# Minibinder variants against an Oceanospirillaceae glutamine amidotransferase

The starting design was an 81-residue minibinder modelled against a glutamine amidotransferase from Oceanospirillaceae, possibly a single domain of that protein. Nothing was measured in a lab: every structure and every effect was a computational prediction.

Target sequence: MKIGILAAGITPDLLLASFPTYADMFLEQLAVIDQSFTFTTYDVRLGFFPESVTECDAWLITGSKSDAYADEAWILRLCEVIKDIDQLKRPLVGICFGHQIIARALGGRVEKFEGGWGVGVHQYQIDESLPMLANNQSIALCAFHQDQVVEKPERARVILRSDFCQNAGLIYDDHILTFQGHPEFSEEYEKELINLYDGQQLTAQQAKEARDTLGVNEIYSLQLMKGIASFLKKPE

Starting design: GKEIEEAIEKVADKVRDFKARGINLTLKEVHKIAEDEVEKFEKNTGEKVVGVSVIMYELEGKDIPLVSLLFQGIYFSVHIR

Computed backbone of the complex, before any changes:
Amino acid sequence: MKIGILAAGITPDLLLASFPTYADMFLEQLAVIDQSFTFTTYDVRLGFFPESVTECDAWLITGSKSDAYADEAWILRLCEVIKDIDQLKRPLVGICFGHQIIARALGGRVEKFEGGWGVGVHQYQIDESLPMLANNQSIALCAFHQDQVVEKPERARVILRSDFCQNAGLIYDDHILTFQGHPEFSEEYEKELINLYDGQQLTAQQAKEARDTLGVNEIYSLQLMKGIASFLKKPE
Amino acid sequence: GKEIEEAIEKVADKVRDFKARGINLTLKEVHKIAEDEVEKFEKNTGEKVVGVSVIMYELEGKDIPLVSLLFQGIYFSVHIR
Repeated sequence: MKIGILAAGITPDLLLASFPTYADMFLEQLAVIDQSFTFTTYDVRLGFFPESVTECDAWLITGSKSDAYADEAWILRLCEVIKDIDQLKRPLVGICFGHQIIARALGGRVEKFEGGWGVGVHQYQIDESLPMLANNQSIALCAFHQDQVVEKPERARVILRSDFCQNAGLIYDDHILTFQGHPEFSEEYEKELINLYDGQQLTAQQAKEARDTLGVNEIYSLQLMKGIASFLKKPE
Repeated sequence: GKEIEEAIEKVADKVRDFKARGINLTLKEVHKIAEDEVEKFEKNTGEKVVGVSVIMYELEGKDIPLVSLLFQGIYFSVHIR
């Protein structure tokens, strides 16, 4: 089964010596979970798109520092690719920016959230259970975002929410699944990303509070990544 | 092992050869070169490459292709300067 990874962003340059690209974080983890997967990446930021969405059996859109509400040419073109994937009812997963751009493409609205940054380990309540969420009332994921889906598309159902992030997990029919949180991040990567932003986009207090969430609760990253792998394999 | 390292080296060598001749390849063209070398490797060895990744990053104002091949749980990567 061939998975197309639409790389909408890249790990910050200063962290590439120690950590994989965002696309490779997914590739590494999904390949361990299911050896039937093969992968190819498309760096969409630089105009590299599939010629047809039939080139892969299923699709995943990564995070990015870019704003999903921006009108840059590659972002607008990515919205059209999302619509094409949706029309063919191919499995599609979106994480962080990928969650936001899918919502935008399908009739939702994304904005810089006035409540500020979501950083560190966050708890999300399960509003609609799926097999991957069974036997849980809430799950913890790494978060690193300033923007949010502020209005979900009408056809989307909320599966995860928190008081800070009302649309933290969305499902569209049975073939599109999105999360604001990062199951691909380790807590070590989350810590290094917080440290990089400390005194930059984050105040020292925000960075300290975020770091204080690390190592406190067990994160659901592996179980969610297993659920994502199963979702990508779903037959039409 | 040694055959996969040769395959990724051939990708880098081909990209650098075009650059030395004044031809700057697009990312799509670099990706195609990588896929073609993987196909040759798979035909010659009977082994499977699980992932082909070509991502661009910026260093000192230049765009640098990062080509990665996932084979037998190991990444084989080259930064093509």

The binder's first strand lay alongside a target strand, with V50 and V52 pairing backbone to backbone with the target's F39 to T41 stretch. The backbones of binder V54 and M56 continued the hydrogen bonding to target T41, D43 and R45, while the side chains of binder S53, I55 and Y57 reached onto the neighbouring surface.

On one flank, the binder's second helix set L27, K28 and H31 around target F48. On the other, binder L70 and Y75, from the second and third strands, met the target helix carrying D24, L27 and E28. Each step was built on and compared with the baseline, meaning the best design up to that point.

## The first strand and the flanking helix

Step 1 was K28R+I55Y. Binder K28 had rested against target F48 and formed a salt bridge with E51, while I55 had touched target I10 and D43. The pair was classed as affinity-reducing in the prediction and was dropped. R28 kept the lysine's contacts and added a hydrogen bond to the target F49 backbone, but Y55 moved over to target T21, A23 and T41. Binder H31 and V54 lost their hydrogen bonds to the target strand. The bulky ring may have disturbed the pairing, although neither swap was tested alone.

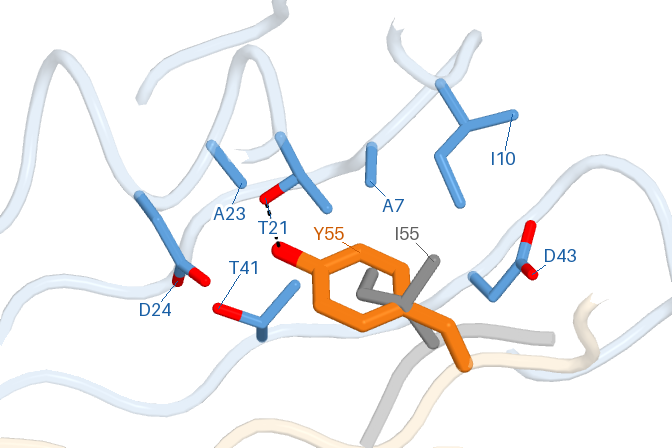
Close-up of I55Y near target I10, T21, A23, T41 and D43, with the old side chain gray, the new one orange and target residues blue. In every panel, a dashed line is a polar contact in that particular model; the text counts only contacts that most of the models share.

Step 2, S53Y, replaced a first-strand serine that had hydrogen-bonded to target D24 and T41. When it was introduced into the baseline, predicted binding was greatly weakened. The variant could not be placed reliably on the target, so its contacts were unknown. A tyrosine probably needed far more room than the serine's site offered.

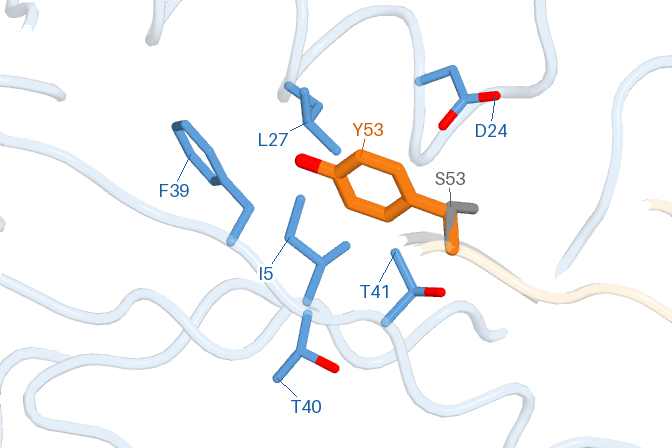
S53Y laid onto the earlier design's pose, near target D24, L27, F39 and T41.

Step 3, S53H, changed the same serine between target D24 and T41. Against the target, it made for a much worse predicted binder, and S53 stayed. Again no dependable placement emerged. Histidine and tyrosine can both form hydrogen bonds, so the two results suggested that small size mattered here and that polarity alone was not enough.

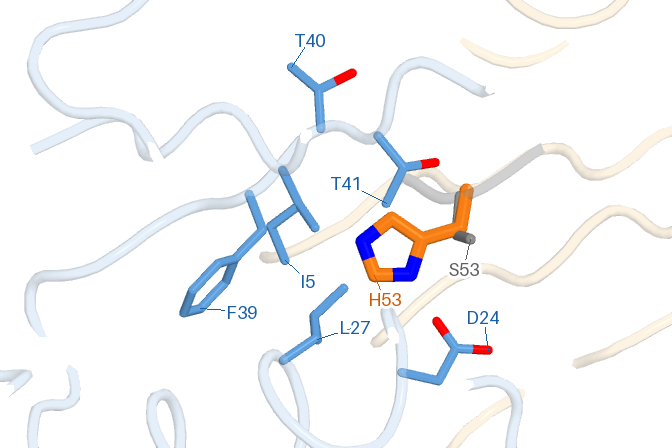
S53H laid onto the earlier design's pose, near target D24, L27, F39 and T41.

Step 4, I55Q, exchanged the first-strand isoleucine lying against target I10 and D43. The prediction classed it as strongly affinity-enhancing, and it entered the baseline. Q55 kept both neighbours, reached target A7, and hydrogen-bonded to D43 and the G9 backbone. Binder Y57 gained contact with target D13 and binder S68 bonded to target D24, though some contacts lapsed, including the bond from binder V54 to target T41. The amide probably satisfied polar groups that isoleucine could only cover.

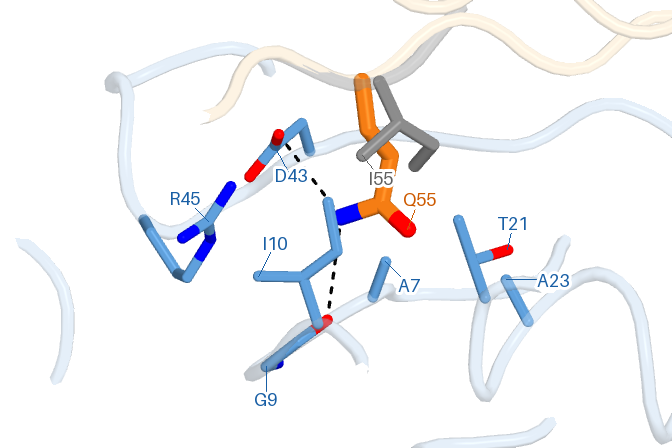
Close-up of I55Q among target A7, G9, I10 and D43.

Step 5, Y57T, came further along the strand, where the tyrosine had leaned on target D13 and L16. With this swap in the baseline, modelled binding was sharply weakened, so Y57 was retained. T57 reached only L16. Binder Q55 traded its bonds to target G9 and D43 for one to T21, and binder S53 lost its bond to target T41. The large ring may have both covered surface and held the strand in position for its neighbours.

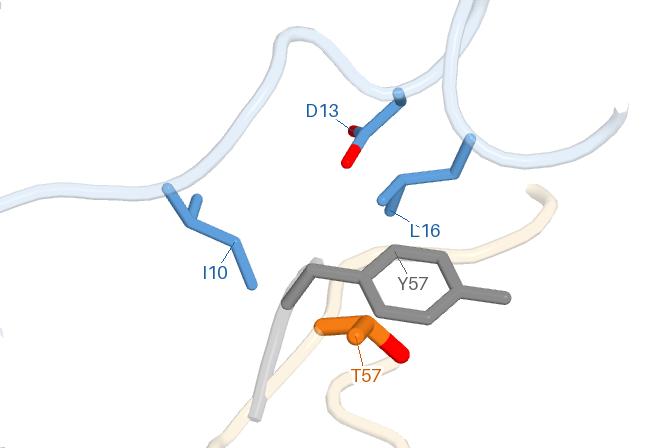
Close-up of Y57T beside target I10, D13 and L16.

Step 6 was L27I in the binder's second helix, where the leucine had sat against target D43, L46 and F48. It made for a better predicted binder and was carried forward. I27 touched the same residues, so the contacts did not explain the gain. The differently branched side chain may simply have fitted this largely hydrophobic patch more closely.

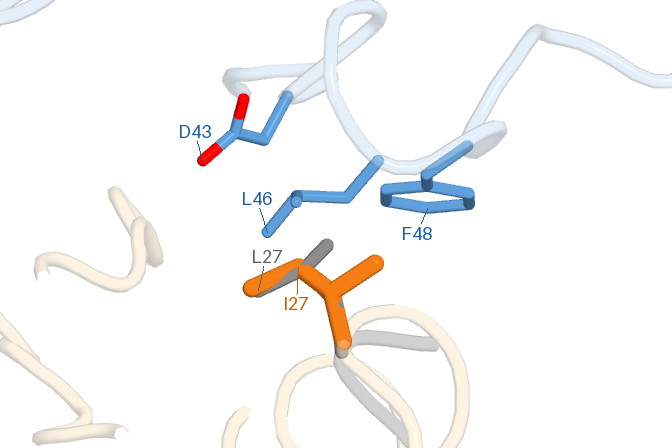
Close-up of binder L27I against target D43, L46 and F48.

## Across the binder's sheet

Step 7 was Q55R+Y75F. Binder Q55 had touched target A7 and I10 and bonded to G9 and D43, while Y75 on the third strand had hydrogen-bonded to target D24. The computed classification was strongly affinity-reducing, and neither swap was kept. R55 retained the G9 bond and formed a salt bridge with D43, but it also brought its positive charge close to target R45. F75 lay against target D24, L27 and E28 without a hydrogen bond, and binder I27, S53 and Y57 each lost some contact. Charge repulsion and arginine's length were plausible causes, but the two swaps were not separated.

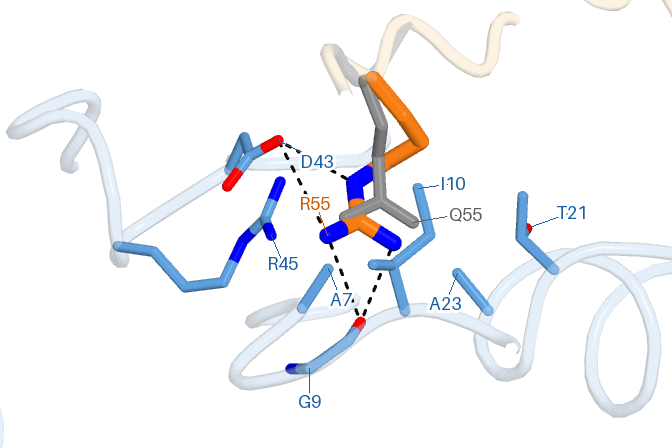
Close-up of Q55R among target A7, G9, I10, D43 and R45.

Step 8, L59S, altered a first-strand leucine that had only grazed target D13. When it was introduced, predicted binding was left essentially unchanged, and the baseline stood. S59 was just as marginal, which suggested that this side chain contributed little. Binder I27 lost contact with target D43, and M56 with target L46, at no evident cost.

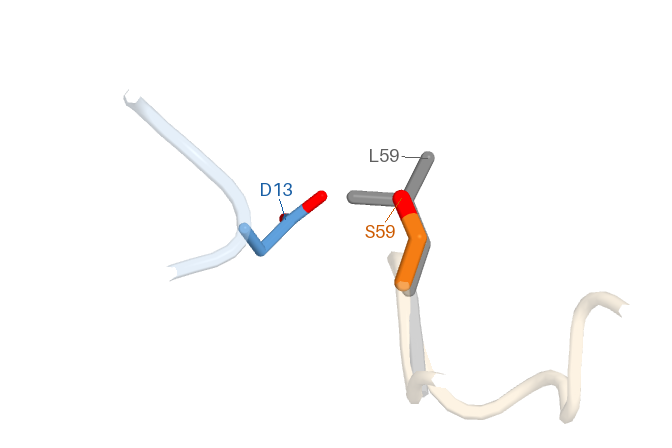
Close-up of L59S near target D13.

Step 9, V52I, changed a residue whose backbone had paired with target F39 and T41. It made for a binder of about the same expected affinity and was not adopted. I52 preserved the pairing, probably because those bonds belonged to the main chain and both side chains suit a strand.

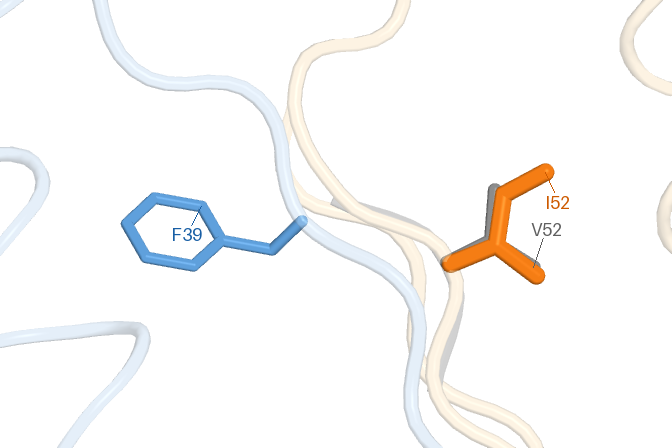
Close-up of V52I beside target F39.

## The face against the target helix

Step 10 was V54A+Y75L. Binder V54 had made only glancing contact with target T41 and D43, while Y75 had rested on target D24 and hydrogen-bonded to it. The pair was classed as affinity-enhancing in the prediction, and both swaps joined the baseline. A54 remained peripheral, and L75 lay against target D24 and E28 without the hydrogen bond. Binder L66 gained contact with target T21 and L70 with target F39, while binder V50 shifted its side-chain contact from F39 to T38. The smaller residues may have let the sheet settle more snugly, but neither could be credited alone.

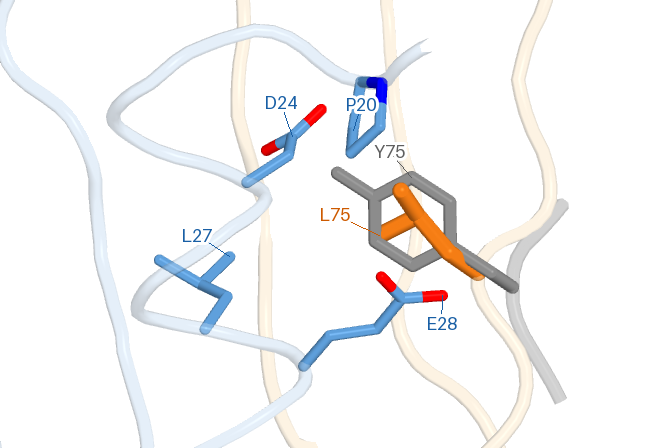
Close-up of Y75L near target P20, D24, L27 and E28.

Step 11, L70F, replaced the second-strand leucine that had touched target L27 and F39. Once it was introduced, modelled binding stayed much the same, and the baseline kept L70. F70 contacted target L27, E28 and A31 but left F39, and binder L75 lost contact with E28. The gains and losses may have cancelled.

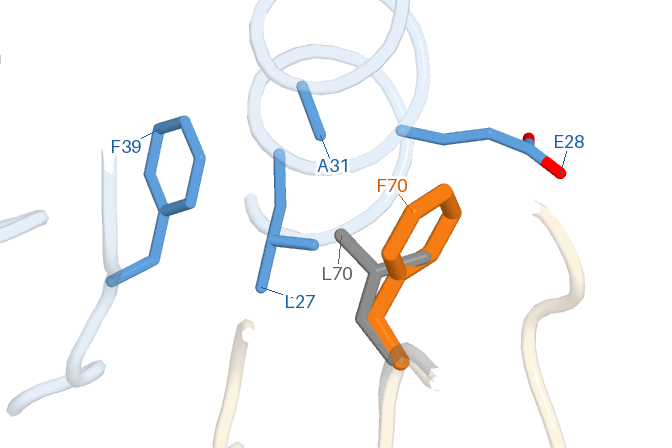
Close-up of L70F with target L27, E28, A31 and F39.

Step 12, L70V, put a smaller residue in place of that leucine next to target L27 and F39. Against the target, it made for an essentially unchanged predicted binder and was set aside. V70 reached only target L27, while binder H79 picked up target L16. The contact with F39 appeared dispensable at this position.

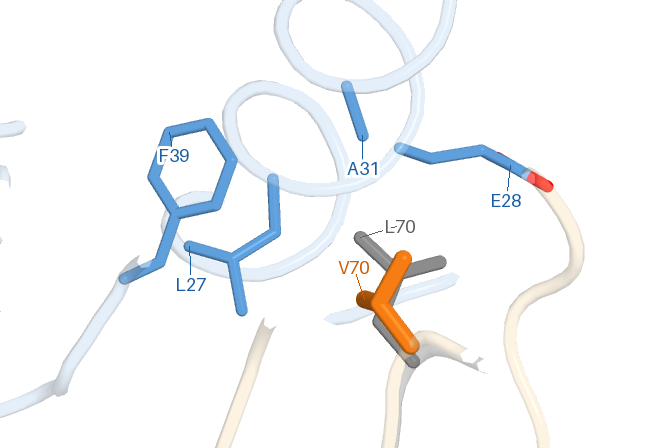
Close-up of L70V with target L27, E28, A31 and F39.

Step 13, L70Y, placed a hydroxyl-bearing ring where the leucine had met target L27 and F39. Its computed classification was affinity-neutral, so L70 remained. Like phenylalanine, Y70 lay against target L27, E28 and A31. Every residue tried here kept contact with target L27, which suggested a roomy site that accepted several shapes.

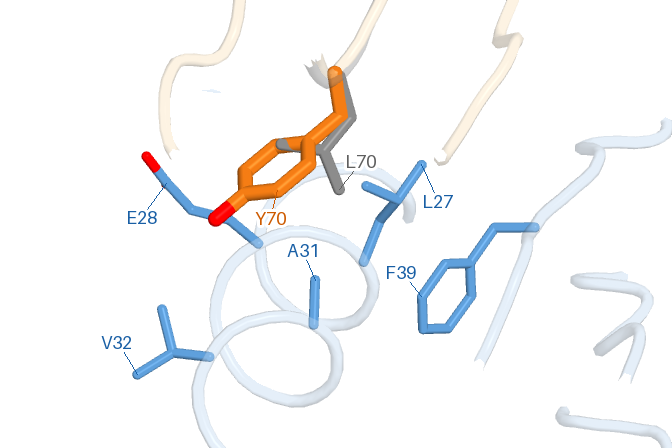
Close-up of L70Y with target L27, E28, A31, V32 and F39.

## The rim and the second helix

Step 14, E58F, changed a first-strand glutamate that had scarcely reached target D13. When it went into the baseline, expected binding hardly moved, and the swap was not kept. F58 was equally remote, although binder L59 came into closer contact with D13. The position probably lay too far out for charge or size to matter.

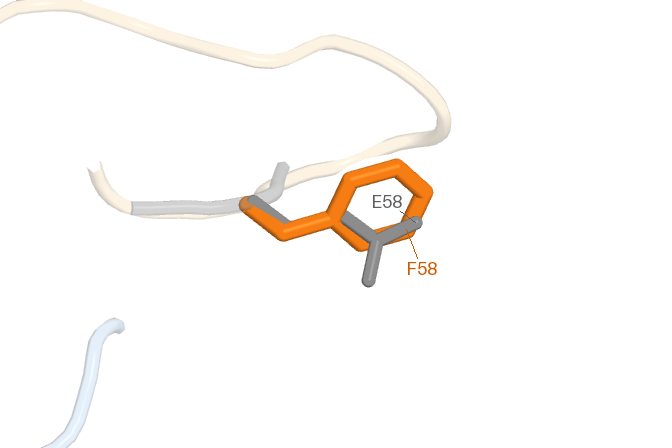
Close-up of E58F, with no target residue near enough to be drawn.

Step 15, H31F, replaced a second-helix histidine that had touched target F48 and hydrogen-bonded to T40 and the T41 backbone. It made for a binder of similar predicted strength, and H31 stayed. F31 lost the hydrogen bonds but lay against T40 and F48, while binder S53 and H79 gained contact with target T41 and L16, respectively. The added packing may have made up for the polar bonds.

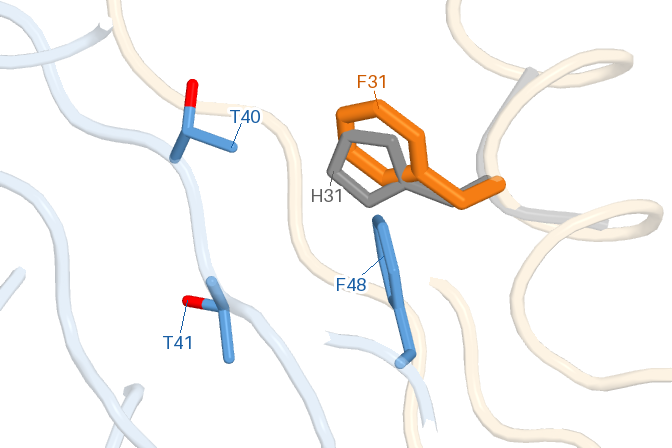
Close-up of H31F beside target T40, T41 and F48.

## The whole interface

The best design was the baseline set at step 10, carrying L27I+V54A+I55Q+Y75L. It was predicted to bind far better than the start, and its interface was modelled with confidence.

Final design: GKEIEEAIEKVADKVRDFKARGINLTIKEVHKIAEDEVEKFEKNTGEKVVGVSAQMYELEGKDIPLVSLLFQGILFSVHIR

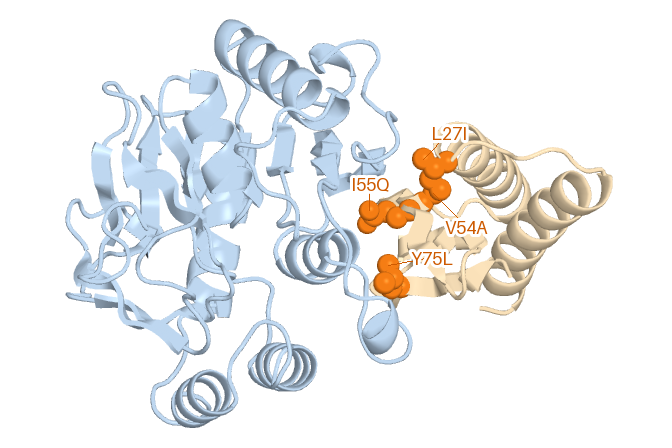
The whole final complex, with the target pale blue, the binder pale orange and the side chains that differ from the start as orange spheres.

The predictions favored a binder strand paired with the target's F39 to T41 stretch through the backbones of positions 50 and 52, followed by a few well-matched side chains. These were a small serine at 53 bonding to target D24 and T41, a neutral glutamine at 55 bonding to target G9 and D43, and a large tyrosine at 57 covering target D13 and L16.

On the flanks, they favored isoleucine at binder 27 against target L46 and F48, and alanine at 54 together with leucine at 75. The best design also retained the salt bridge from binder K28 to target E51, whose contribution was never isolated. Binder position 31 accepted either ring tried, 52 took valine or isoleucine, 70 took aliphatic or aromatic residues, and the swaps at 58 and 59 mattered little.

The predictions argued against a ring at binder 53 and against shortening Y57 to threonine. Less certainly, since each came with another swap, they also disfavored tyrosine at 55 and an arginine there that approached target R45.